Successive changes to a nanobody against a carrier domain-containing protein from Ereboglobus

The surface of the target that the binder covers is a mostly greasy patch built from helices and the loops beside them, with a few acidic and basic side chains set among the hydrophobic ones. The target is the carrier domain-containing protein from Ereboglobus, and the binder is a nanobody of 120 residues. Both the structures and the outcomes described here were computed by models; none was measured at the bench.

Target sequence: MSPQQPDTNPSEKLSRYEPEVREAYARYCETGDVDAVQIVIIAMVREHLPKPSDAPITDEQKLVEDLGYDSLAVAEVVFAIEDTFGLRIETSEIMQISTVGSLKEFIAKKLGPKNE

Starting binder sequence: QVQLQESGGGLVQAGGSLRLSCAASGSTDYILSMGWYRQAPGKEREQVAGIDLLGNTIYADSVKGRFTISRDNDTVYLQMNSLKPEDTAVYYCAAKATRRGYGGRSYTYWGQGTQVTVSS

Residues are numbered by simple position along each chain, not by an antibody scheme. On the target, the helices supplied V64, S71, L72, V74, A75, F79, E82, D83, T91, S92, I94 and M95, and the loops supplied Y69, R88, I89 and E90. In the starting binder, Y30 and L32 of CDR1, L53 and L54 of CDR2, and T98 and R100 of CDR3 made most of the contacts, helped by N73 of the framework. Each round below altered the best design so far and was compared with it.

Round 1 combined L32P, L53T and G104K. In the starting binder, L32 (CDR1) lay against target S71 and L72. L53 (CDR2) packed on T91 and I94, and its backbone hydrogen-bonded to S71. G104 (CDR3) only grazed L72 and E76. One would have expected this variant, from the prediction, to bind the target more weakly than the starting design, which was kept. The model gave no dependable placement for the new residues. A plausible reason is that threonine offered less greasy surface than leucine to I94.

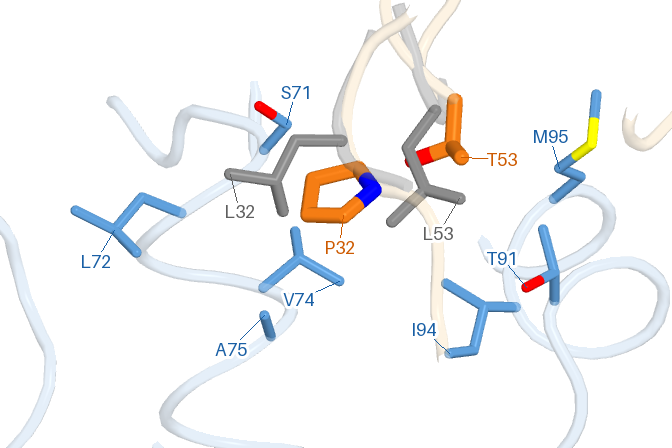
L32P and L53T in close-up, with the old side chains gray, the new ones orange and target residues including S71, L72 and I94 blue. Only one of the repeated predictions is pictured each time, with dashes for its possible hydrogen bonds; the discussion ignores those that don't recur across predictions.

Round 2 returned to the same three positions with L32D, L53V and G104V, replacing the same contacts. For the binder carrying them, association with the target was predicted to be disfavored relative to the best design so far, still the starting one. Again the new contacts could not be read with confidence. The likely difficulty was D32, a charged side chain where leucine had met L72.

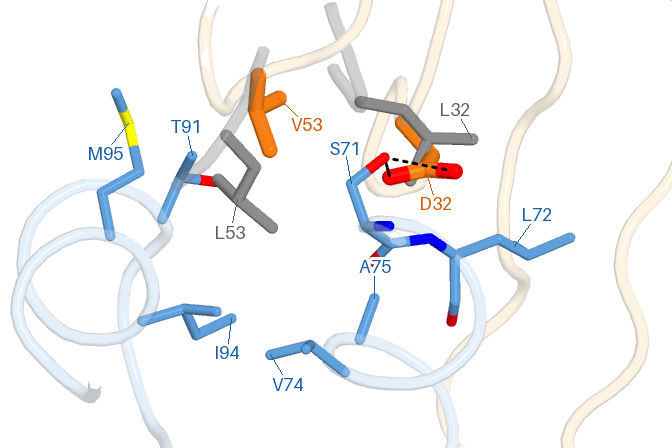
L32D and L53V in close-up, with target residues including S71, L72 and I94.

Round 3 combined L32V, L53K and L54I. The first two positions had the contacts already described, while L54 (CDR2) packed on target V64 and V74. In a word, the predicted result was worse, and the starting design stayed in place. No trustworthy pose came with it. Of the three changes, L53K was chemically the most abrupt, and it may be that a charged lysine suited I94 poorly.

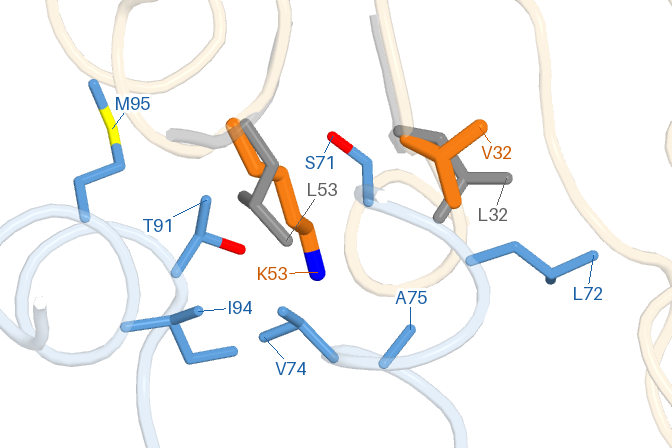
L32V and L53K, laid onto the earlier design's pose, with target residues including S71, L72 and I94.

Round 4 combined L32Y and R99W. L32 still lay on S71 and L72, and R99 (CDR3) made only slight contact with E76 and F79. The model rendered this binder less sticky toward the target than the starting design, which again was retained. The placement of both aromatic residues was uncertain, so the contacts do not explain the result. The extra bulk may have been hard to accommodate.

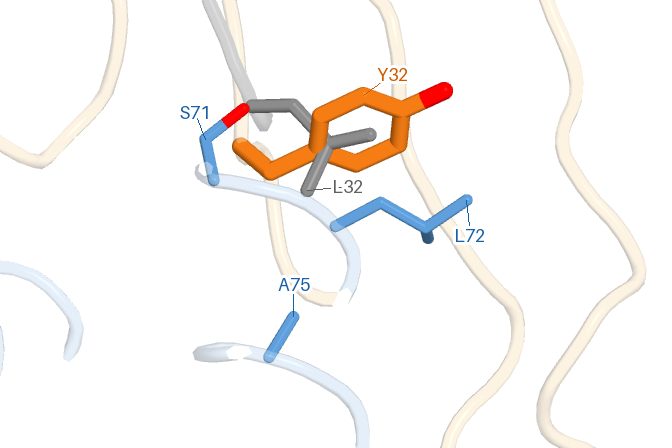
L32Y in close-up, with target residues S71, L72 and A75.

Round 5 combined Y30V and N56R. Y30 (CDR1) packed on A75, F79 and I94, and its side chain hydrogen-bonded to the backbone of I89. N56 (CDR2) had no steady contact. One would have expected this variant to bind far more tightly than the starting design, according to the prediction, and it became the best design so far. V30 kept only F79, while R56 packed on V64. Elsewhere, L53 gained M95 and the side chain of R100 gained a hydrogen bond to the backbone of I89, but R100 lost its salt bridge with D83 and N73 its hydrogen bond to the backbone of S92. With gains and losses this mixed, the contacts do not account for the size of the improvement, nor do they divide the credit between the two changes.

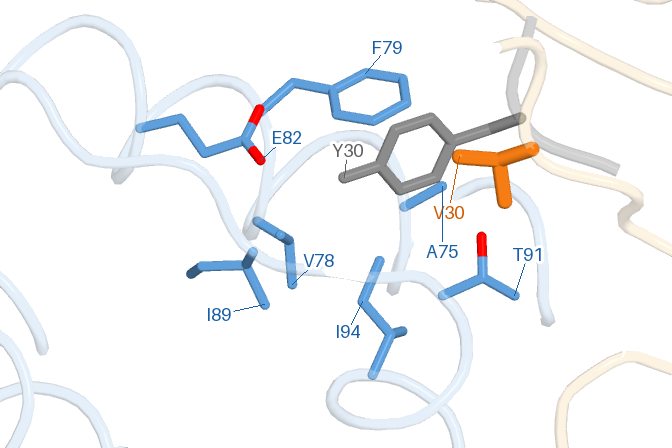
Y30V in close-up, with target residues including A75, F79, I89 and I94.

Round 6, built on that design, combined R56A and G104L. R56 packed on V64, and the backbone of G104 hydrogen-bonded to E76. Association with the target was predicted to be disfavored relative to the round 5 design, which was kept. A56 touched nothing steadily. L104 packed on L72, E76 and F79, but the backbone hydrogen bond was gone, and L53 no longer packed on S71. Greater greasy contact at 104 evidently did not make up for the losses, perhaps because leucine is a poor partner for the charge of E76.

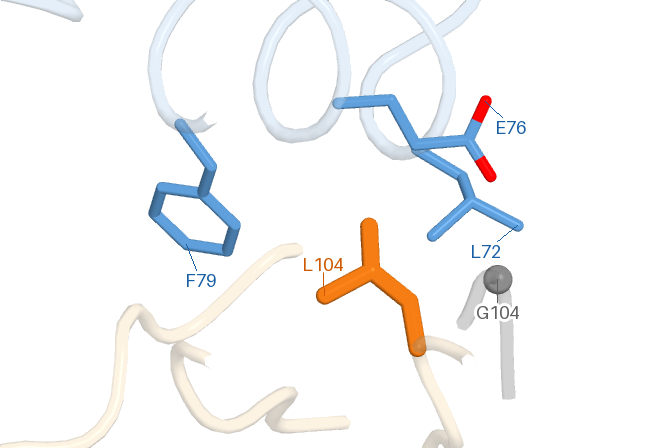
G104L in close-up, with target residues L72, E76 and F79.

Round 7 combined V30Q and L54Y. V30 packed on F79, and L54 on V64 and V74. In a word, the prediction was much worse, and the round 5 design stayed. Neither new side chain could be placed with confidence. Polar glutamine was probably a weaker match than valine for the aromatic F79.

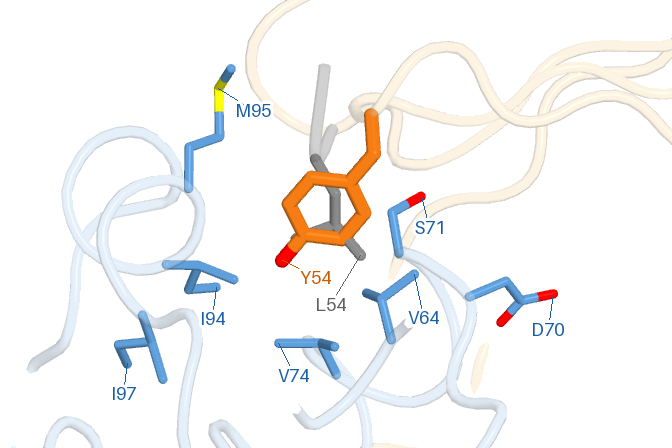
L54Y in close-up, with target residues including V64, S71 and V74.

Round 8 combined L32Y, R100Q and G103N. L32 packed on S71 and L72, and G103 (CDR3) barely met E76. R100 did far more: it packed on F79 and R88, formed a salt bridge with E82 and hydrogen-bonded through its side chain to the backbone of I89, despite the like charge of R88 nearby. The model made this binder far less sticky toward the target, and the round 5 design was retained. The new contacts were unreadable, but glutamine carries no charge and so could not have kept the salt bridge with E82.

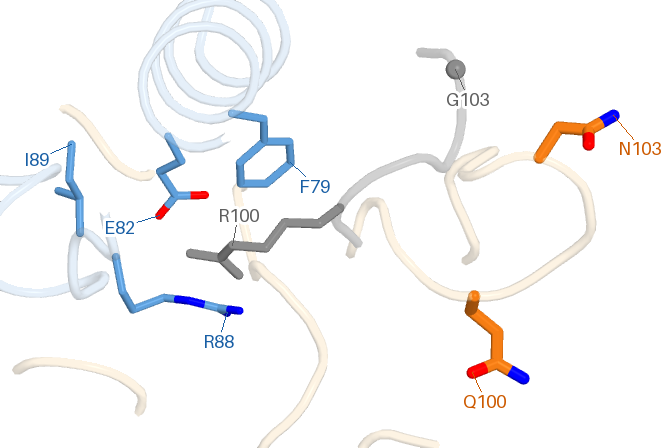
R100Q and G103N, laid onto the earlier design's pose, with target residues F79, E82, R88 and I89.

Round 9 combined L54D, R56L and G104S. L54 packed on V64 and V74, R56 on V64, and the backbone of G104 hydrogen-bonded to E76. One would have expected, on the computed evidence, much weaker binding than that of the round 5 design, which remained the best. No reliable pose emerged. Aspartate at 54 would have set a negative charge against two valines, which is the likeliest source of trouble.

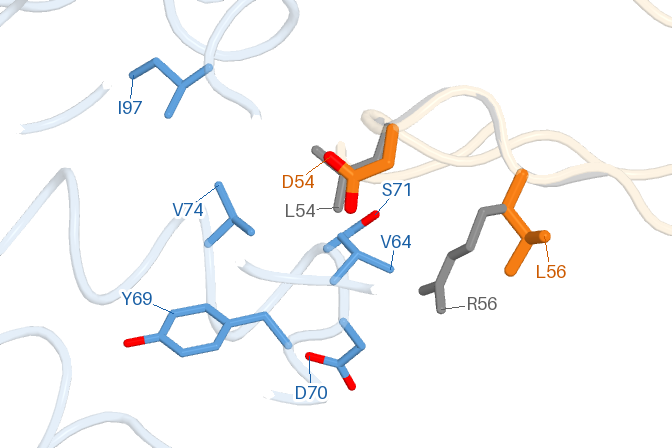
L54D and R56L, laid onto the earlier design's pose, with target residues including V64, S71 and V74.

Round 10 combined L53I, L54T and T98D. L53 packed on S71, I94 and M95 and hydrogen-bonded through its backbone to S71; L54 packed on V64 and V74; T98 (CDR3) packed on L72 and F79. Association was predicted to be strongly disfavored relative to the round 5 design, which was kept. The interface was not confidently resolved. A charge at 98, facing L72 and F79, may have been the most costly feature, although the three changes cannot be separated.

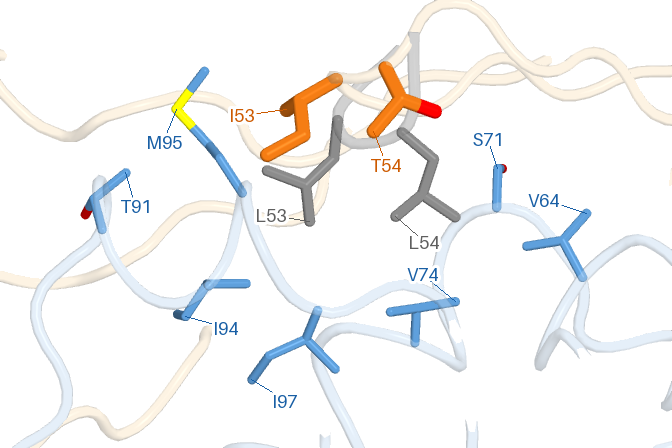
L53I and L54T in close-up, with target residues including V64, S71, V74, I94 and M95.

Round 11 combined L54V, T98I and Y102P. L54 and T98 had the contacts just described, and Y102 (CDR3) had none that were steady. In a word, the prediction was better, and this variant replaced the round 5 design as the best so far. V54 kept V64 and V74 and added a backbone hydrogen bond to S71. I98 packed on F79 alone, and P102 touched nothing steadily. D52 (CDR2) now packed on S71, while L53 lost its packing there and R56 its packing on V64. Valine probably suited position 54 because it stayed hydrophobic against the two target valines, but the gain belongs to the three changes jointly.

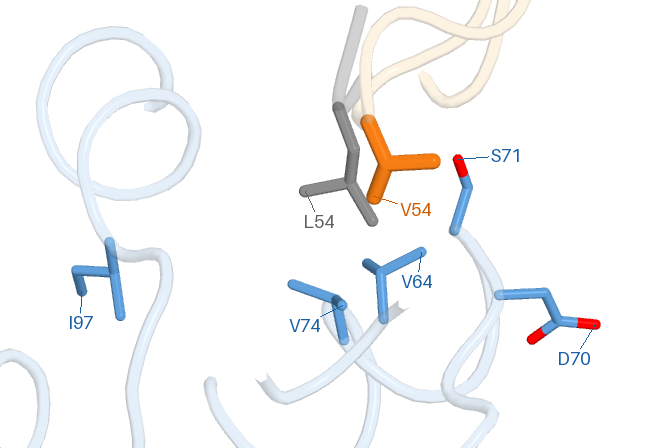
L54V in close-up, with target residues including V64, S71 and V74.

Round 12, built on the round 11 design, combined D52Q, R99F and R100M. D52 packed on S71 and hydrogen-bonded to it, R99 brushed F79, and R100 held the contacts with F79, R88, E82 and I89 described above. The model rendered the binder far less sticky toward the target, and the round 11 design stayed. The new side chains had no dependable placement. Methionine, being uncharged, could not have replaced the salt bridge to E82.

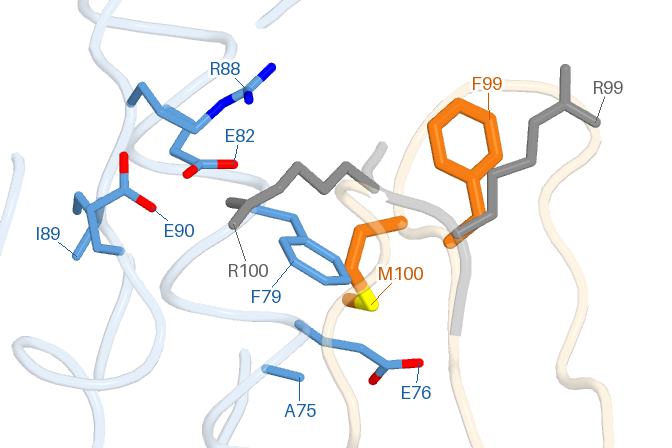
R99F and R100M, laid onto the earlier design's pose, with target residues including F79, E82, R88 and I89.

Round 13 combined L32Y, R56K and R100T. L32 packed on S71 and L72, R56 only skimmed V64, Y69 and D70, and R100 had its full set of contacts. One would have expected this variant to bind much more weakly, by prediction, than the round 11 design, which was kept. The whole pose shifted. Y32 packed on S71, L72 and A75, K56 had no steady contact, and T100 kept only F79. V30 and L53 gained A75 and I98 gained L72, but L53 lost M95 and its backbone hydrogen bond to S71. The loss of arginine's charge opposite E82 is a likely contributor.

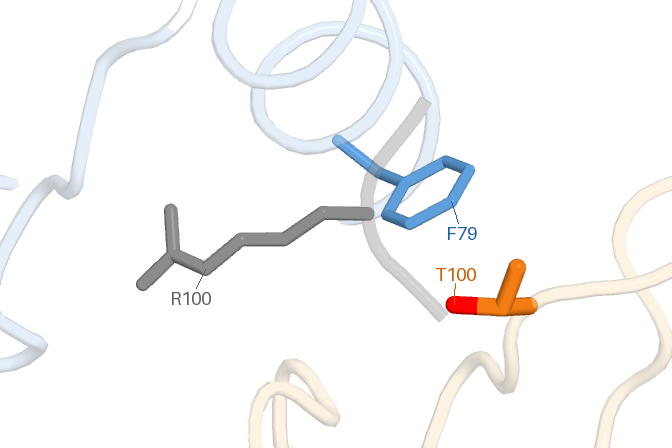
R100T in close-up, the old binder laid onto the new pose, with target residue F79.

Round 14 combined T28D, G55L and Y107E. T28 (CDR1) made slight contact with R88, while G55 (CDR2) and Y107 (CDR3) had no steady contact. Association with the target was predicted to be favored over the round 11 design, and this variant became the best so far. D28 packed on R88 and formed a salt bridge with it, L55 packed on M95, L53 regained S71, and E107 still touched nothing steadily. The pairing of opposite charges at D28 and R88 offers a reasonable explanation, though L55 may have shared in the effect.

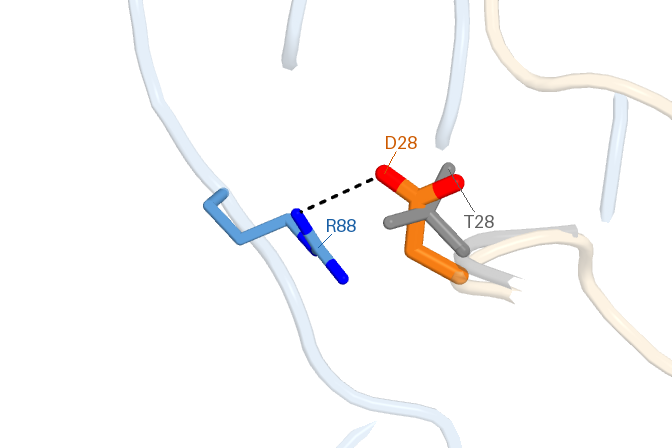
T28D in close-up, with target residue R88.

Round 15, built on the round 14 design, combined T57I, A97G and S106P. None of the three original residues, one in CDR2 and two in CDR3, had a steady contact. In a word, the prediction was neutral, and the round 14 design was retained. I57 and G97 remained without contacts, and P106 came only lightly against L72. Changes so far from the main contacts would be expected to matter little.

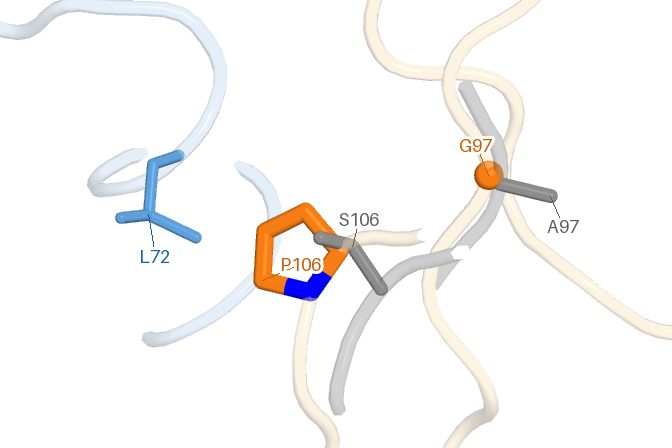
A97G and S106P in close-up, with target residue L72.

Round 16 combined D52E, R99L and R100S. D52 packed on and hydrogen-bonded to S71, R99 grazed F79, and R100 had its packing, salt bridge and hydrogen bond as before. The model made this binder far less sticky toward the target, so the round 14 design stayed. E52 kept the hydrogen bond but not the packing, L99 still only grazed F79, S100 kept F79 alone, and L53 lost S71. Serine is short and uncharged, which probably explains the missing contacts with E82 and R88.

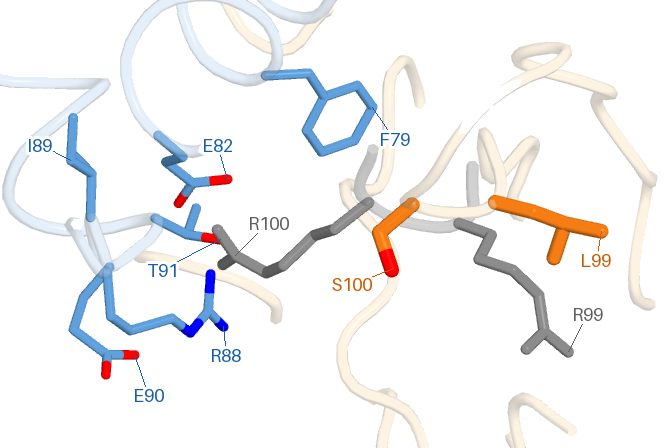
R99L and R100S in close-up, with target residues including F79, E82, R88 and I89.

Round 17 combined I98Y, G101V and P102Y. I98 packed on F79, G101 (CDR3) barely met F79, and P102 by now packed on D83. One would have expected, from the prediction, weaker binding than that of the round 14 design, which was kept. Y98 packed on L72, E76 and F79 and hydrogen-bonded to E76, yet V101 and Y102 had no steady contact. The richer contacts at 98 therefore do not explain the outcome; the lost contact with D83 may have counted against it.

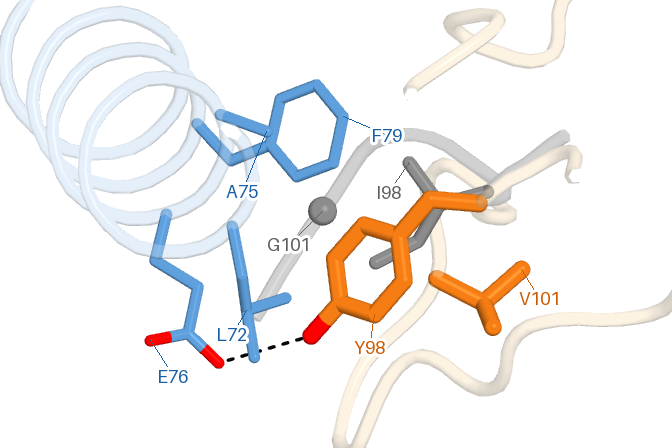
I98Y and G101V in close-up, with target residues L72, A75, E76 and F79.

The best design overall was that of round 14. It carried T28D, Y30V, L54V, G55L, N56R, T98I, Y102P and Y107E relative to the starting binder, and was predicted to bind far more tightly.

Final binder sequence: QVQLQESGGGLVQAGGSLRLSCAASGSDDVILSMGWYRQAPGKEREQVAGIDLVLRTIYADSVKGRFTISRDNDTVYLQMNSLKPEDTAVYYCAAKAIRRGPGGRSETYWGQGTQVTVSS

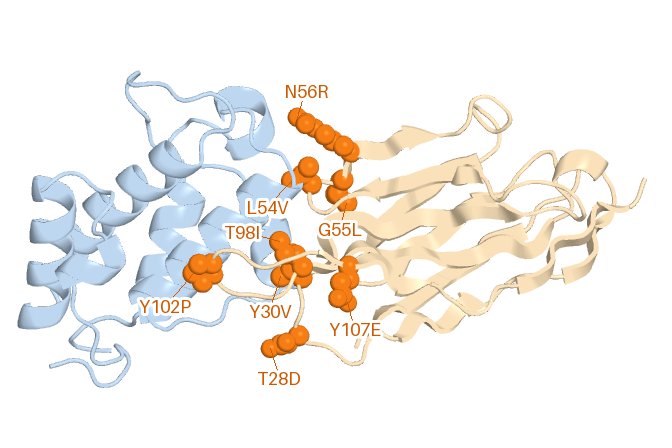
The whole final complex, with the target pale blue, the binder pale orange and the side chains that differ from the start shown as orange spheres.

Taken together, the predictions favor a binder that meets this target with a greasy core and a few well-placed charges. The firmest pattern was at position 100. Arginine there reached F79, E82, R88 and the backbone of I89, and glutamine, methionine, threonine and serine all accompanied much weaker predicted binding, though never as lone changes. Leucine was likewise favored at 32, beside S71 and L72, and at 53, beside S71, I94 and M95; every replacement tried at either position fell in a losing combination. At 54, against V64, the predictions favored valine, while tyrosine, aspartate and threonine came with large losses. Isoleucine also lost there, but alongside changes at 32 and 53 that blur the lesson.

Against F79, valine at 30 and isoleucine at 98 belonged to the improved designs, whereas glutamine at 30 and aspartate or tyrosine at 98 did not. Aspartate at 28 suited R88, and leucine at 55 suited M95, but the two arrived together. Aspartate at 52 is best kept for its contacts with S71, with the caution that both replacements coincided with the loss of R100. Glycine at 104 also looks worth keeping, since lysine, valine, leucine and serine all appeared in weaker combinations. Arginine at 56 is less certain, because its packing on V64 faded in later designs. What the predictions advise against is placing charge or added polarity against the hydrophobic patch, removing the arginine that faces E82, and assuming that a larger side chain with more contacts will bind better.